The target is a DUF2283 domain-containing protein, shown here as a single domain, and the binder is a nanobody, a one-domain antibody fragment that grips mainly through three loops, CDR1 to CDR3.

Target sequence: MEKKMKFFFDKEGDILDISLGEPEEATSNEIGDDIIIRMNAENEIVGVTVLNFEKRFEKSKIEEDLPLYAKFSLIQS
Starting binder sequence: EVQLVESGGGLVQAGGSLRLSCAASGRTFSILAMGWFRQAPGKERTFVARIMWNSGTTYYADSVKGRFTISRDNAKNTVYLQMNSLKPEDTAIYYCAALASDYSSSPKTYWGQGTQVTVSS

Residues are numbered sequentially along each chain as shown. The modelled site on the target is a nonpolar patch, Ile15, Ile36 and Leu51, with many acidic residues around it: Asp10, Glu12, Asp17, Glu24, Glu25, Glu30 and Asp34. In the starting pose, the binder's Leu32 (CDR1), Met52 (CDR2) and Leu99 (CDR3) cover the patch, while its Arg45 and Arg50 form salt bridges with target Glu12 and Asp34. Every structure and every change in binding described here is a computational model's prediction, not an observation. Each trial alters the running best, and its mutations are carried forward only if the variant is predicted to bind better.

Is the combination of L32V, S104N and T109N an upgrade over the running best for predicted binding? No, it's a downgrade, and the running best stays as it is. Before the change, binder Leu32 rests against target Ile36, Ser104 in CDR3 grazes Pro23, and Thr109, late in CDR3, hydrogen-bonds to Asp10. The model finds no trustworthy pose for the variant, so there are no new contacts to compare, and the blame can't be divided among the mutations.

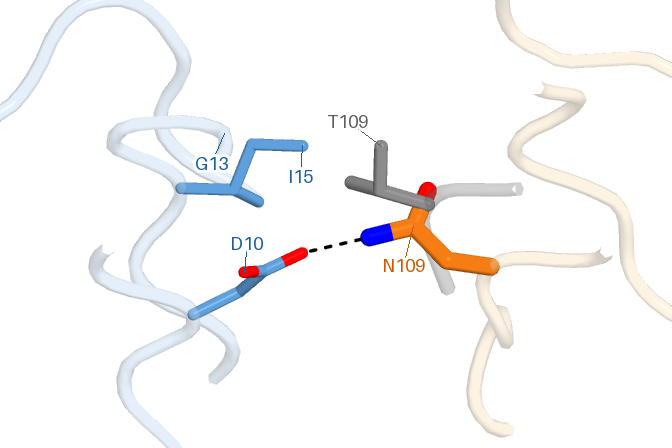
Close-up of T109N, with the old side chain in gray, the new one in orange and target residues Asp10, Gly13 and Ile15 in blue. Only one of the repeated predictions is pictured each time, with dashes for its possible hydrogen bonds; the text counts only contacts that most of the models share.

Could you describe how the variant with L32M, N54H and L99Y is predicted to fare against the running best? It fares about equally, so nothing is carried forward. Binder Met32 still covers target Ile36 and also reaches Ser28, and His54 in CDR2 gains a backbone hydrogen bond to Glu30. Tyr99 keeps to Ile15 and adds hydrogen bonds to Asp17 and Thr49. Against that, binder Arg50 loses its salt bridge with Asp34 and its packing on Leu51. The gains and losses plausibly offset each other.

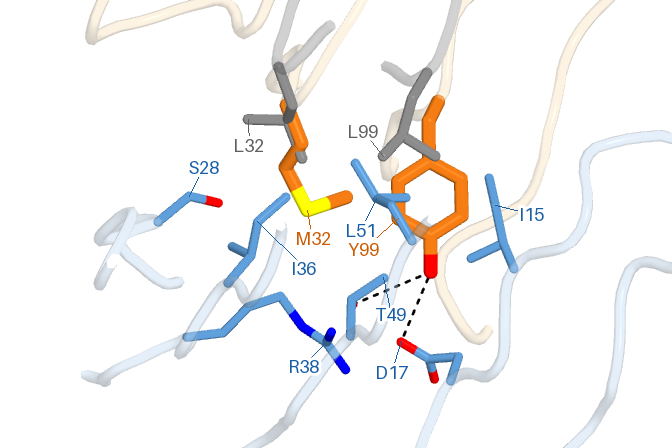
Close-up of L99Y and L32M, with target residues Ile15, Asp17, Ser28, Ile36, Arg38, Thr49 and Leu51.

Suppose G56D, Y103S and T109I were introduced into the binder together. What would happen to its predicted binding? Probably little change at all, and the running best stands. Position 56 in CDR2 has no steady contact with the target before or after. In CDR3, Tyr103 gives up light touches on Glu24, Glu25 and Ala26, and Ser103 replaces them with nothing steady. Ile109 swaps the threonine's hydrogen bond to Asp10 for packing on Asp10 and Ile15, but binder Leu99 loses its own hold on Ile15. One nonpolar contact may simply be standing in for another.

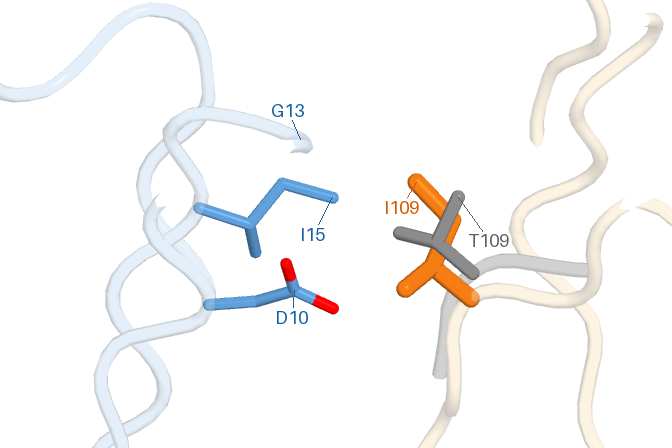
Close-up of T109I, with target residues Asp10, Gly13 and Ile15.

True or false: the variant with L32W, S55N and L99W is predicted to bind the target less tightly than the running best does. True, it is expected to bind less tightly, and it is set aside. The original Leu32 and Leu99 lie on the target's nonpolar patch, and Ser55 in CDR2 hydrogen-bonds to Glu30. With the mutations, no reliable pose emerges. Two large tryptophans may be too bulky for the space the leucines fill, but the trial can't separate their effect from that of S55N.

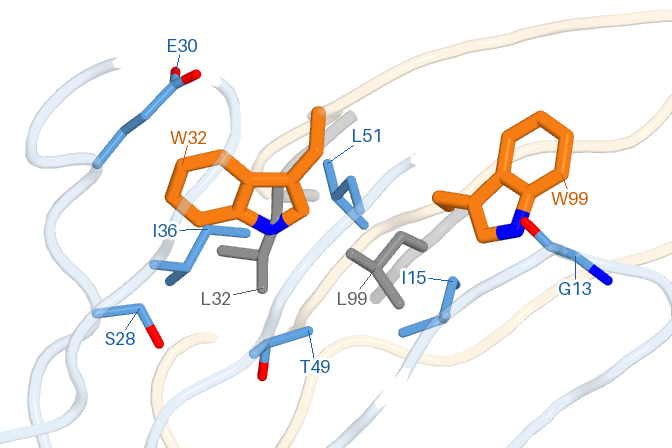
Close-up of L99W and L32W, with target residues Gly13, Ile15, Ser28, Glu30, Ile36, Thr49 and Leu51.

Is the combination of N54L, Y103G and T109Y an upgrade over the running best for predicted binding? No, it's a sideways move, and none of it is kept. Binder Leu54 only brushes target Glu30, as Asn54 did. Gly103 has no side chain to offer, yet its backbone now pairs with that of Ala26, and the neighboring Ser104 backbone pairs with Glu24. Tyr109 trades the hydrogen bond to Asp10 for packing on Gly13 and Ile15. The new contacts look favorable, and they don't explain why the prediction fails to rise.

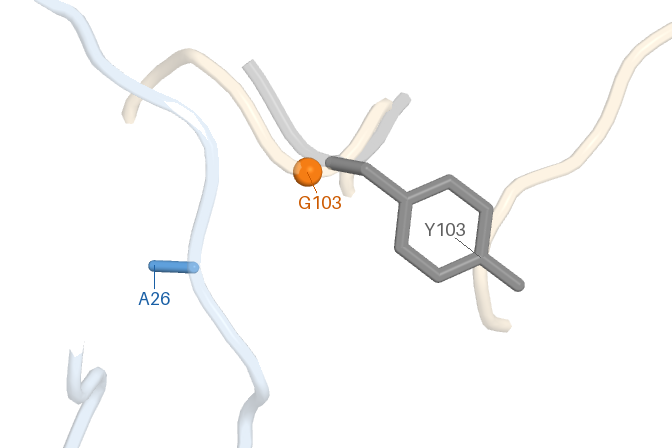
Close-up of Y103G, with target residue Ala26.

Could you describe how the P107L variant is predicted to fare against the running best? It fares worse, so Pro107 stays. This CDR3 proline packs on target Asp17 and Arg38 in the running best. The leucine variant yields no dependable pose. Leucine is nonpolar too, so lost greasiness is an unlikely cause; proline's stiffness may help hold the loop in shape.

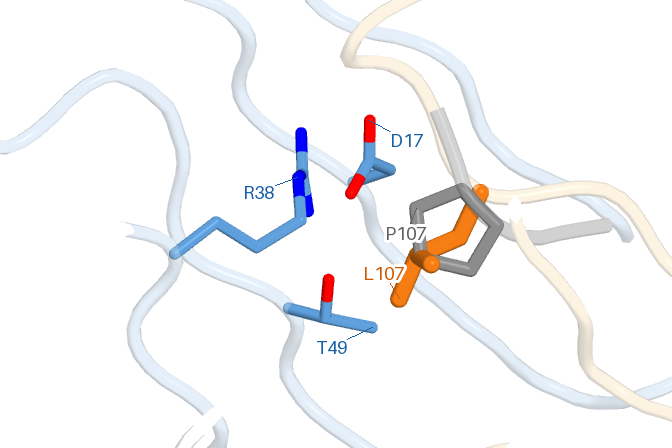
Close-up of P107L, with target residues Asp17, Arg38 and Thr49.

Suppose S105G were introduced into the binder. What would happen to its predicted binding? It would likely improve, and Gly105 joins the running best. The contacts give little reason: Ser105, in CDR3, has no steady partner on the target, and Gly105 merely grazes Pro23. Glycine is the smallest and most flexible residue, so the loop may settle more easily against the target.

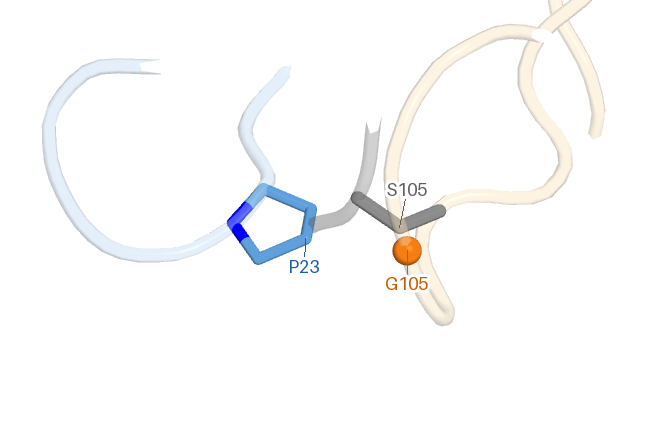
Close-up of S105G, with the old binder laid onto the new pose and target residue Pro23 shown.

True or false: the variant with L32I, N54H and Y103T is predicted to bind the target less tightly than the running best does. False; binding is expected to be roughly equal, and the running best is unchanged. Binder Ile32 still covers target Ile36 and also reaches Ser28 and Arg38. His54 gives up the asparagine's hydrogen bonds to Asn29 and to the backbone of Ser28, and packs on Thr27 instead. Thr103 loses the tyrosine's packing on Glu24 and Glu25, though binder Phe29 moves onto those glutamates and Pro23. Contacts seem to be exchanged more than added.

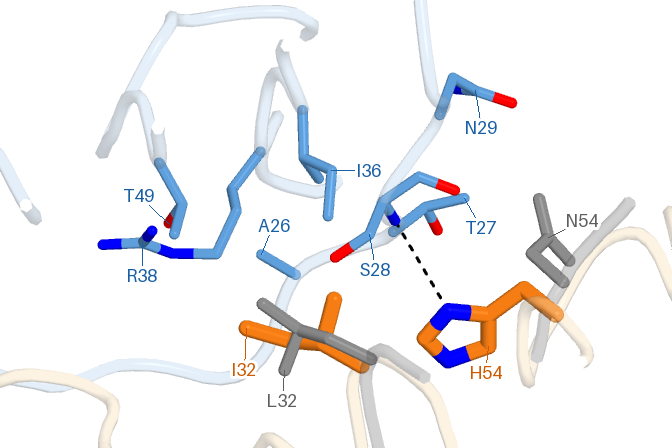
Close-up of L32I and N54H, with target residues Ala26, Thr27, Ser28, Asn29, Ile36, Arg38 and Thr49.

Is M52N an upgrade over the running best for predicted binding? No, it's a sideways move, and Met52 remains. In CDR2, the methionine packs on target Glu30 and Ile36. Asn52 lets go of Ile36 but stays on Glu30 and adds a hydrogen bond to it. A polar contact with an acidic residue seems to make up for the nonpolar one that is lost.

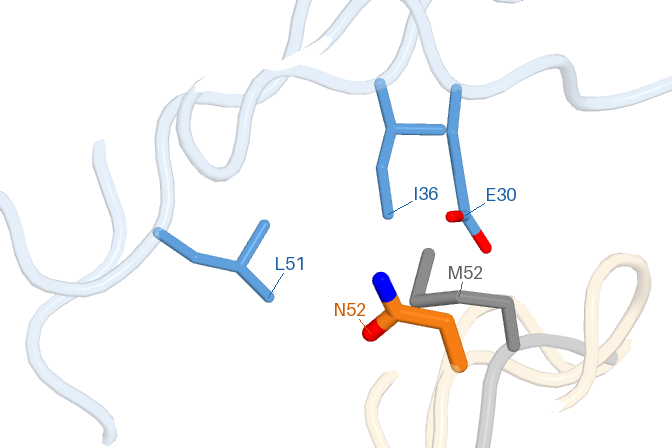
Close-up of M52N, with target residues Glu30, Ile36 and Leu51.

Could you describe how the S104I variant is predicted to fare against the running best? It fares better, and Ile104 is carried forward. Ser104 only skims target Pro23, whereas Ile104 packs on Pro23, Glu24 and Glu25. Next to it, binder Tyr103 drops its packing on the two glutamates and gains a backbone pairing with Ala26. The larger nonpolar side chain probably helps by covering the proline and the carbon-rich parts of the glutamates.

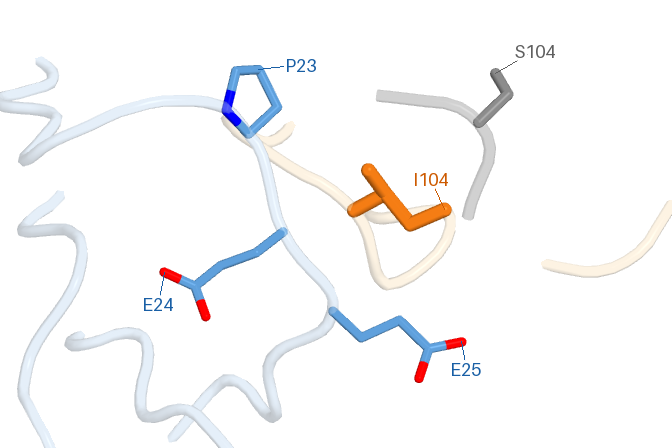
Close-up of S104I, with the old binder laid onto the new pose and target residues Pro23, Glu24 and Glu25 shown.

Suppose G105L were introduced into the binder. What would happen to its predicted binding? It would probably weaken by a wide margin, so Gly105 stays. In the running best, the backbone of this glycine hydrogen-bonds to target Arg38. With leucine there, the model offers no pose it can stand behind. A bulky side chain may not fit where the backbone itself lies close to the target.

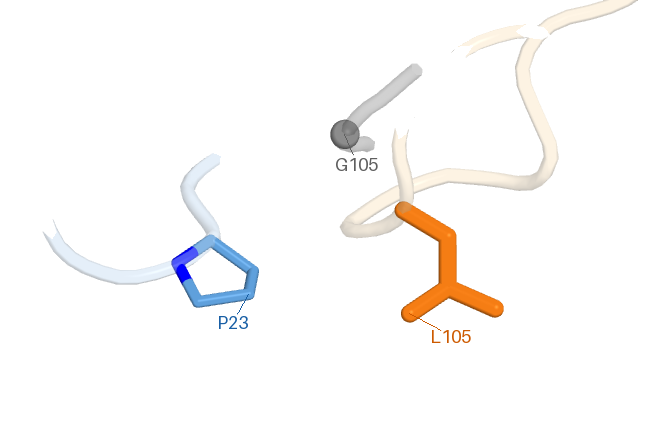
Close-up of G105L, with target residue Pro23.

True or false: the T109L variant is predicted to bind the target less tightly than the running best does. False; it is expected to bind more tightly, and Leu109 enters the running best. Thr109 hydrogen-bonds to target Asp10; Leu109 gives that up and packs on Ile15. Here the mutation stands alone, so the predicted gain is its own. Nonpolar contact with Ile15 seems to be worth more than the single polar one.

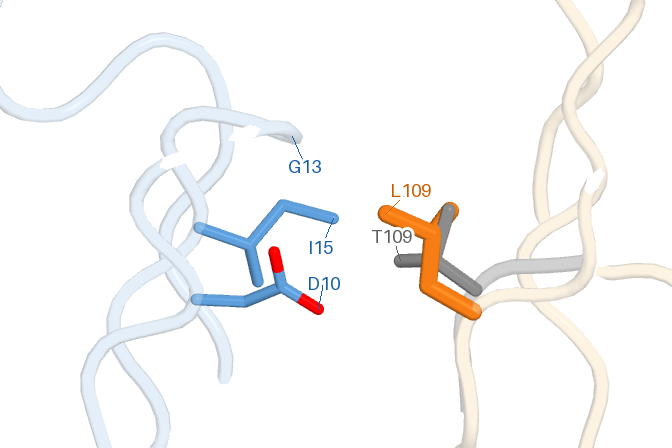
Close-up of T109L, with target residues Asp10, Gly13 and Ile15.

Is I104T an upgrade over the running best for predicted binding? No, it's a downgrade, and Ile104 is kept. Thr104 only brushes target Pro23 and Glu24, where the isoleucine packs firmly on both and on Glu25. The neighboring Gly105 also loses its backbone pairing with Glu24. Threonine is smaller and more polar, which probably leaves this stretch less well covered.

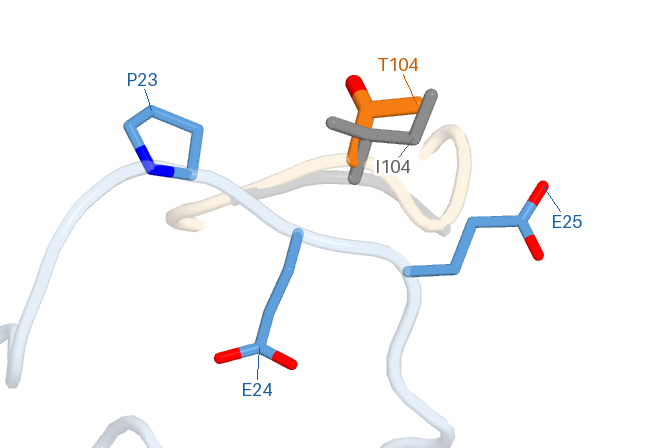
Close-up of I104T, with target residues Pro23, Glu24 and Glu25.

Could you describe how the L99Y variant, now on its own, is predicted to fare against the running best? It fares far worse, and Leu99 stays. The contacts at the position don't foretell this: Tyr99 still packs on target Ile15 and Leu51, adds Ile36 and Thr49, and hydrogen-bonds to Thr49. Elsewhere, binder Ile104 loses Glu24 and Pro107 loses Thr49. The larger, more polar ring may disturb the rest of CDR3, but that is a tentative reading.

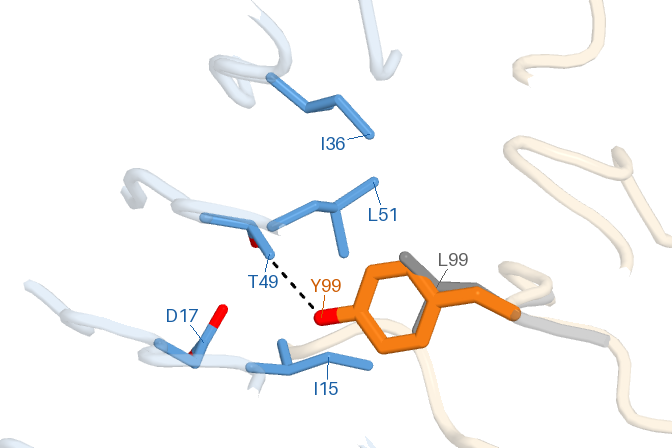
Close-up of L99Y, with target residues Ile15, Asp17, Ile36, Thr49 and Leu51.

Suppose S101A were introduced into the binder. What would happen to its predicted binding? It would probably weaken a great deal, so Ser101 is retained. This CDR3 serine merely grazes target Ser28, and Ala101 touches nothing steadily. The larger changes are nearby: the backbone pairings of binder Tyr103 with Ala26 and Gly105 with Glu24 disappear, as does Ile104's packing on Pro23, while Tyr103 turns to Glu25. Perhaps the serine's polar group helps the loop keep its shape.

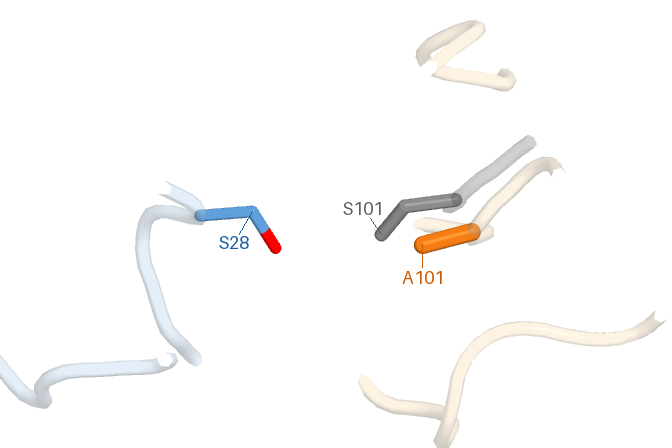
Close-up of S101A, with target residue Ser28.

True or false: the variant with N54K, Y59H and Y103G is predicted to bind the target less tightly than the running best does. False; it is expected to bind more tightly, and all of these mutations are carried forward. Binder Lys54 keeps the backbone hydrogen bond to target Glu30 and adds one to Asn29; its positive charge also suits this acidic surface. His59, in CDR2, exchanges the tyrosine's contacts with Asp34 for a hydrogen bond to Asn52. Gly103 keeps the backbone pairing with Ala26 without needing a side chain. The trial doesn't show which mutation matters most.

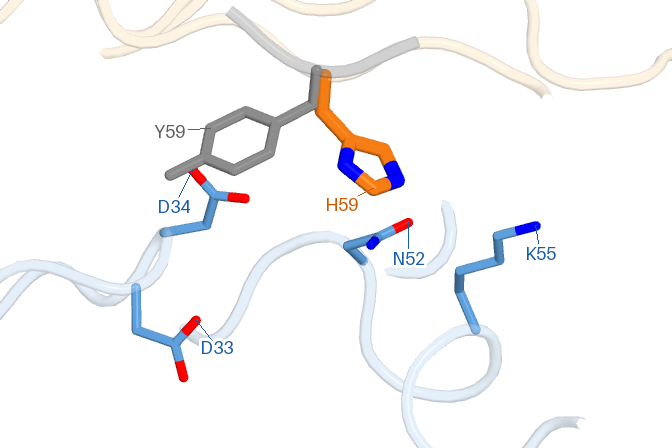
Close-up of Y59H, with target residues Asp33, Asp34, Asn52 and Lys55.

That last variant is the overall best. It is predicted to bind far better than the starting design, though the model is only moderately confident in its interface.

Final binder sequence: EVQLVESGGGLVQAGGSLRLSCAASGRTFSILAMGWFRQAPGKERTFVARIMWKSGTTHYADSVKGRFTISRDNAKNTVYLQMNSLKPEDTAIYYCAALASDGIGSPKLYWGQGTQVTVSS

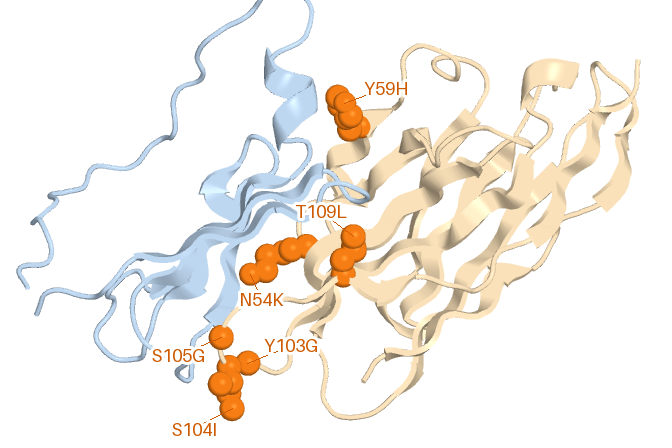
The whole final complex, with the target in pale blue, the binder in pale orange and the side chains that differ from the start as orange spheres.

What does this target want from a binder? The predictions favor a nonpolar center with a closely fitted CDR3 around it. Binder positions 32 and 99 face target Ile36, Ile15 and Leu51, and leucine serves well at both. Methionine or isoleucine at 32 appears tolerable in company, while tyrosine at 99 is risky: harmless in one combination, but far worse alone. Position 109 favors leucine against Ile15; isoleucine and tyrosine reach the same residue but were tried only in mixtures that came out level. Position 104 wants a sizeable nonpolar side chain over Pro23, Glu24 and Glu25, since threonine there gives up ground. Position 105 wants glycine, and leucine is to be avoided. Pro107 and Ser101 are best left alone, even though the serine hardly touches the target. In CDR2, position 52 accepts methionine or asparagine about equally, and lysine at 54 with histidine at 59 belongs to a favorable set, along with glycine at 103, whose separate shares are unknown. Above all, the predictions favor checking what a mutation does to the loop around it, because added contacts alone did not guarantee a better result.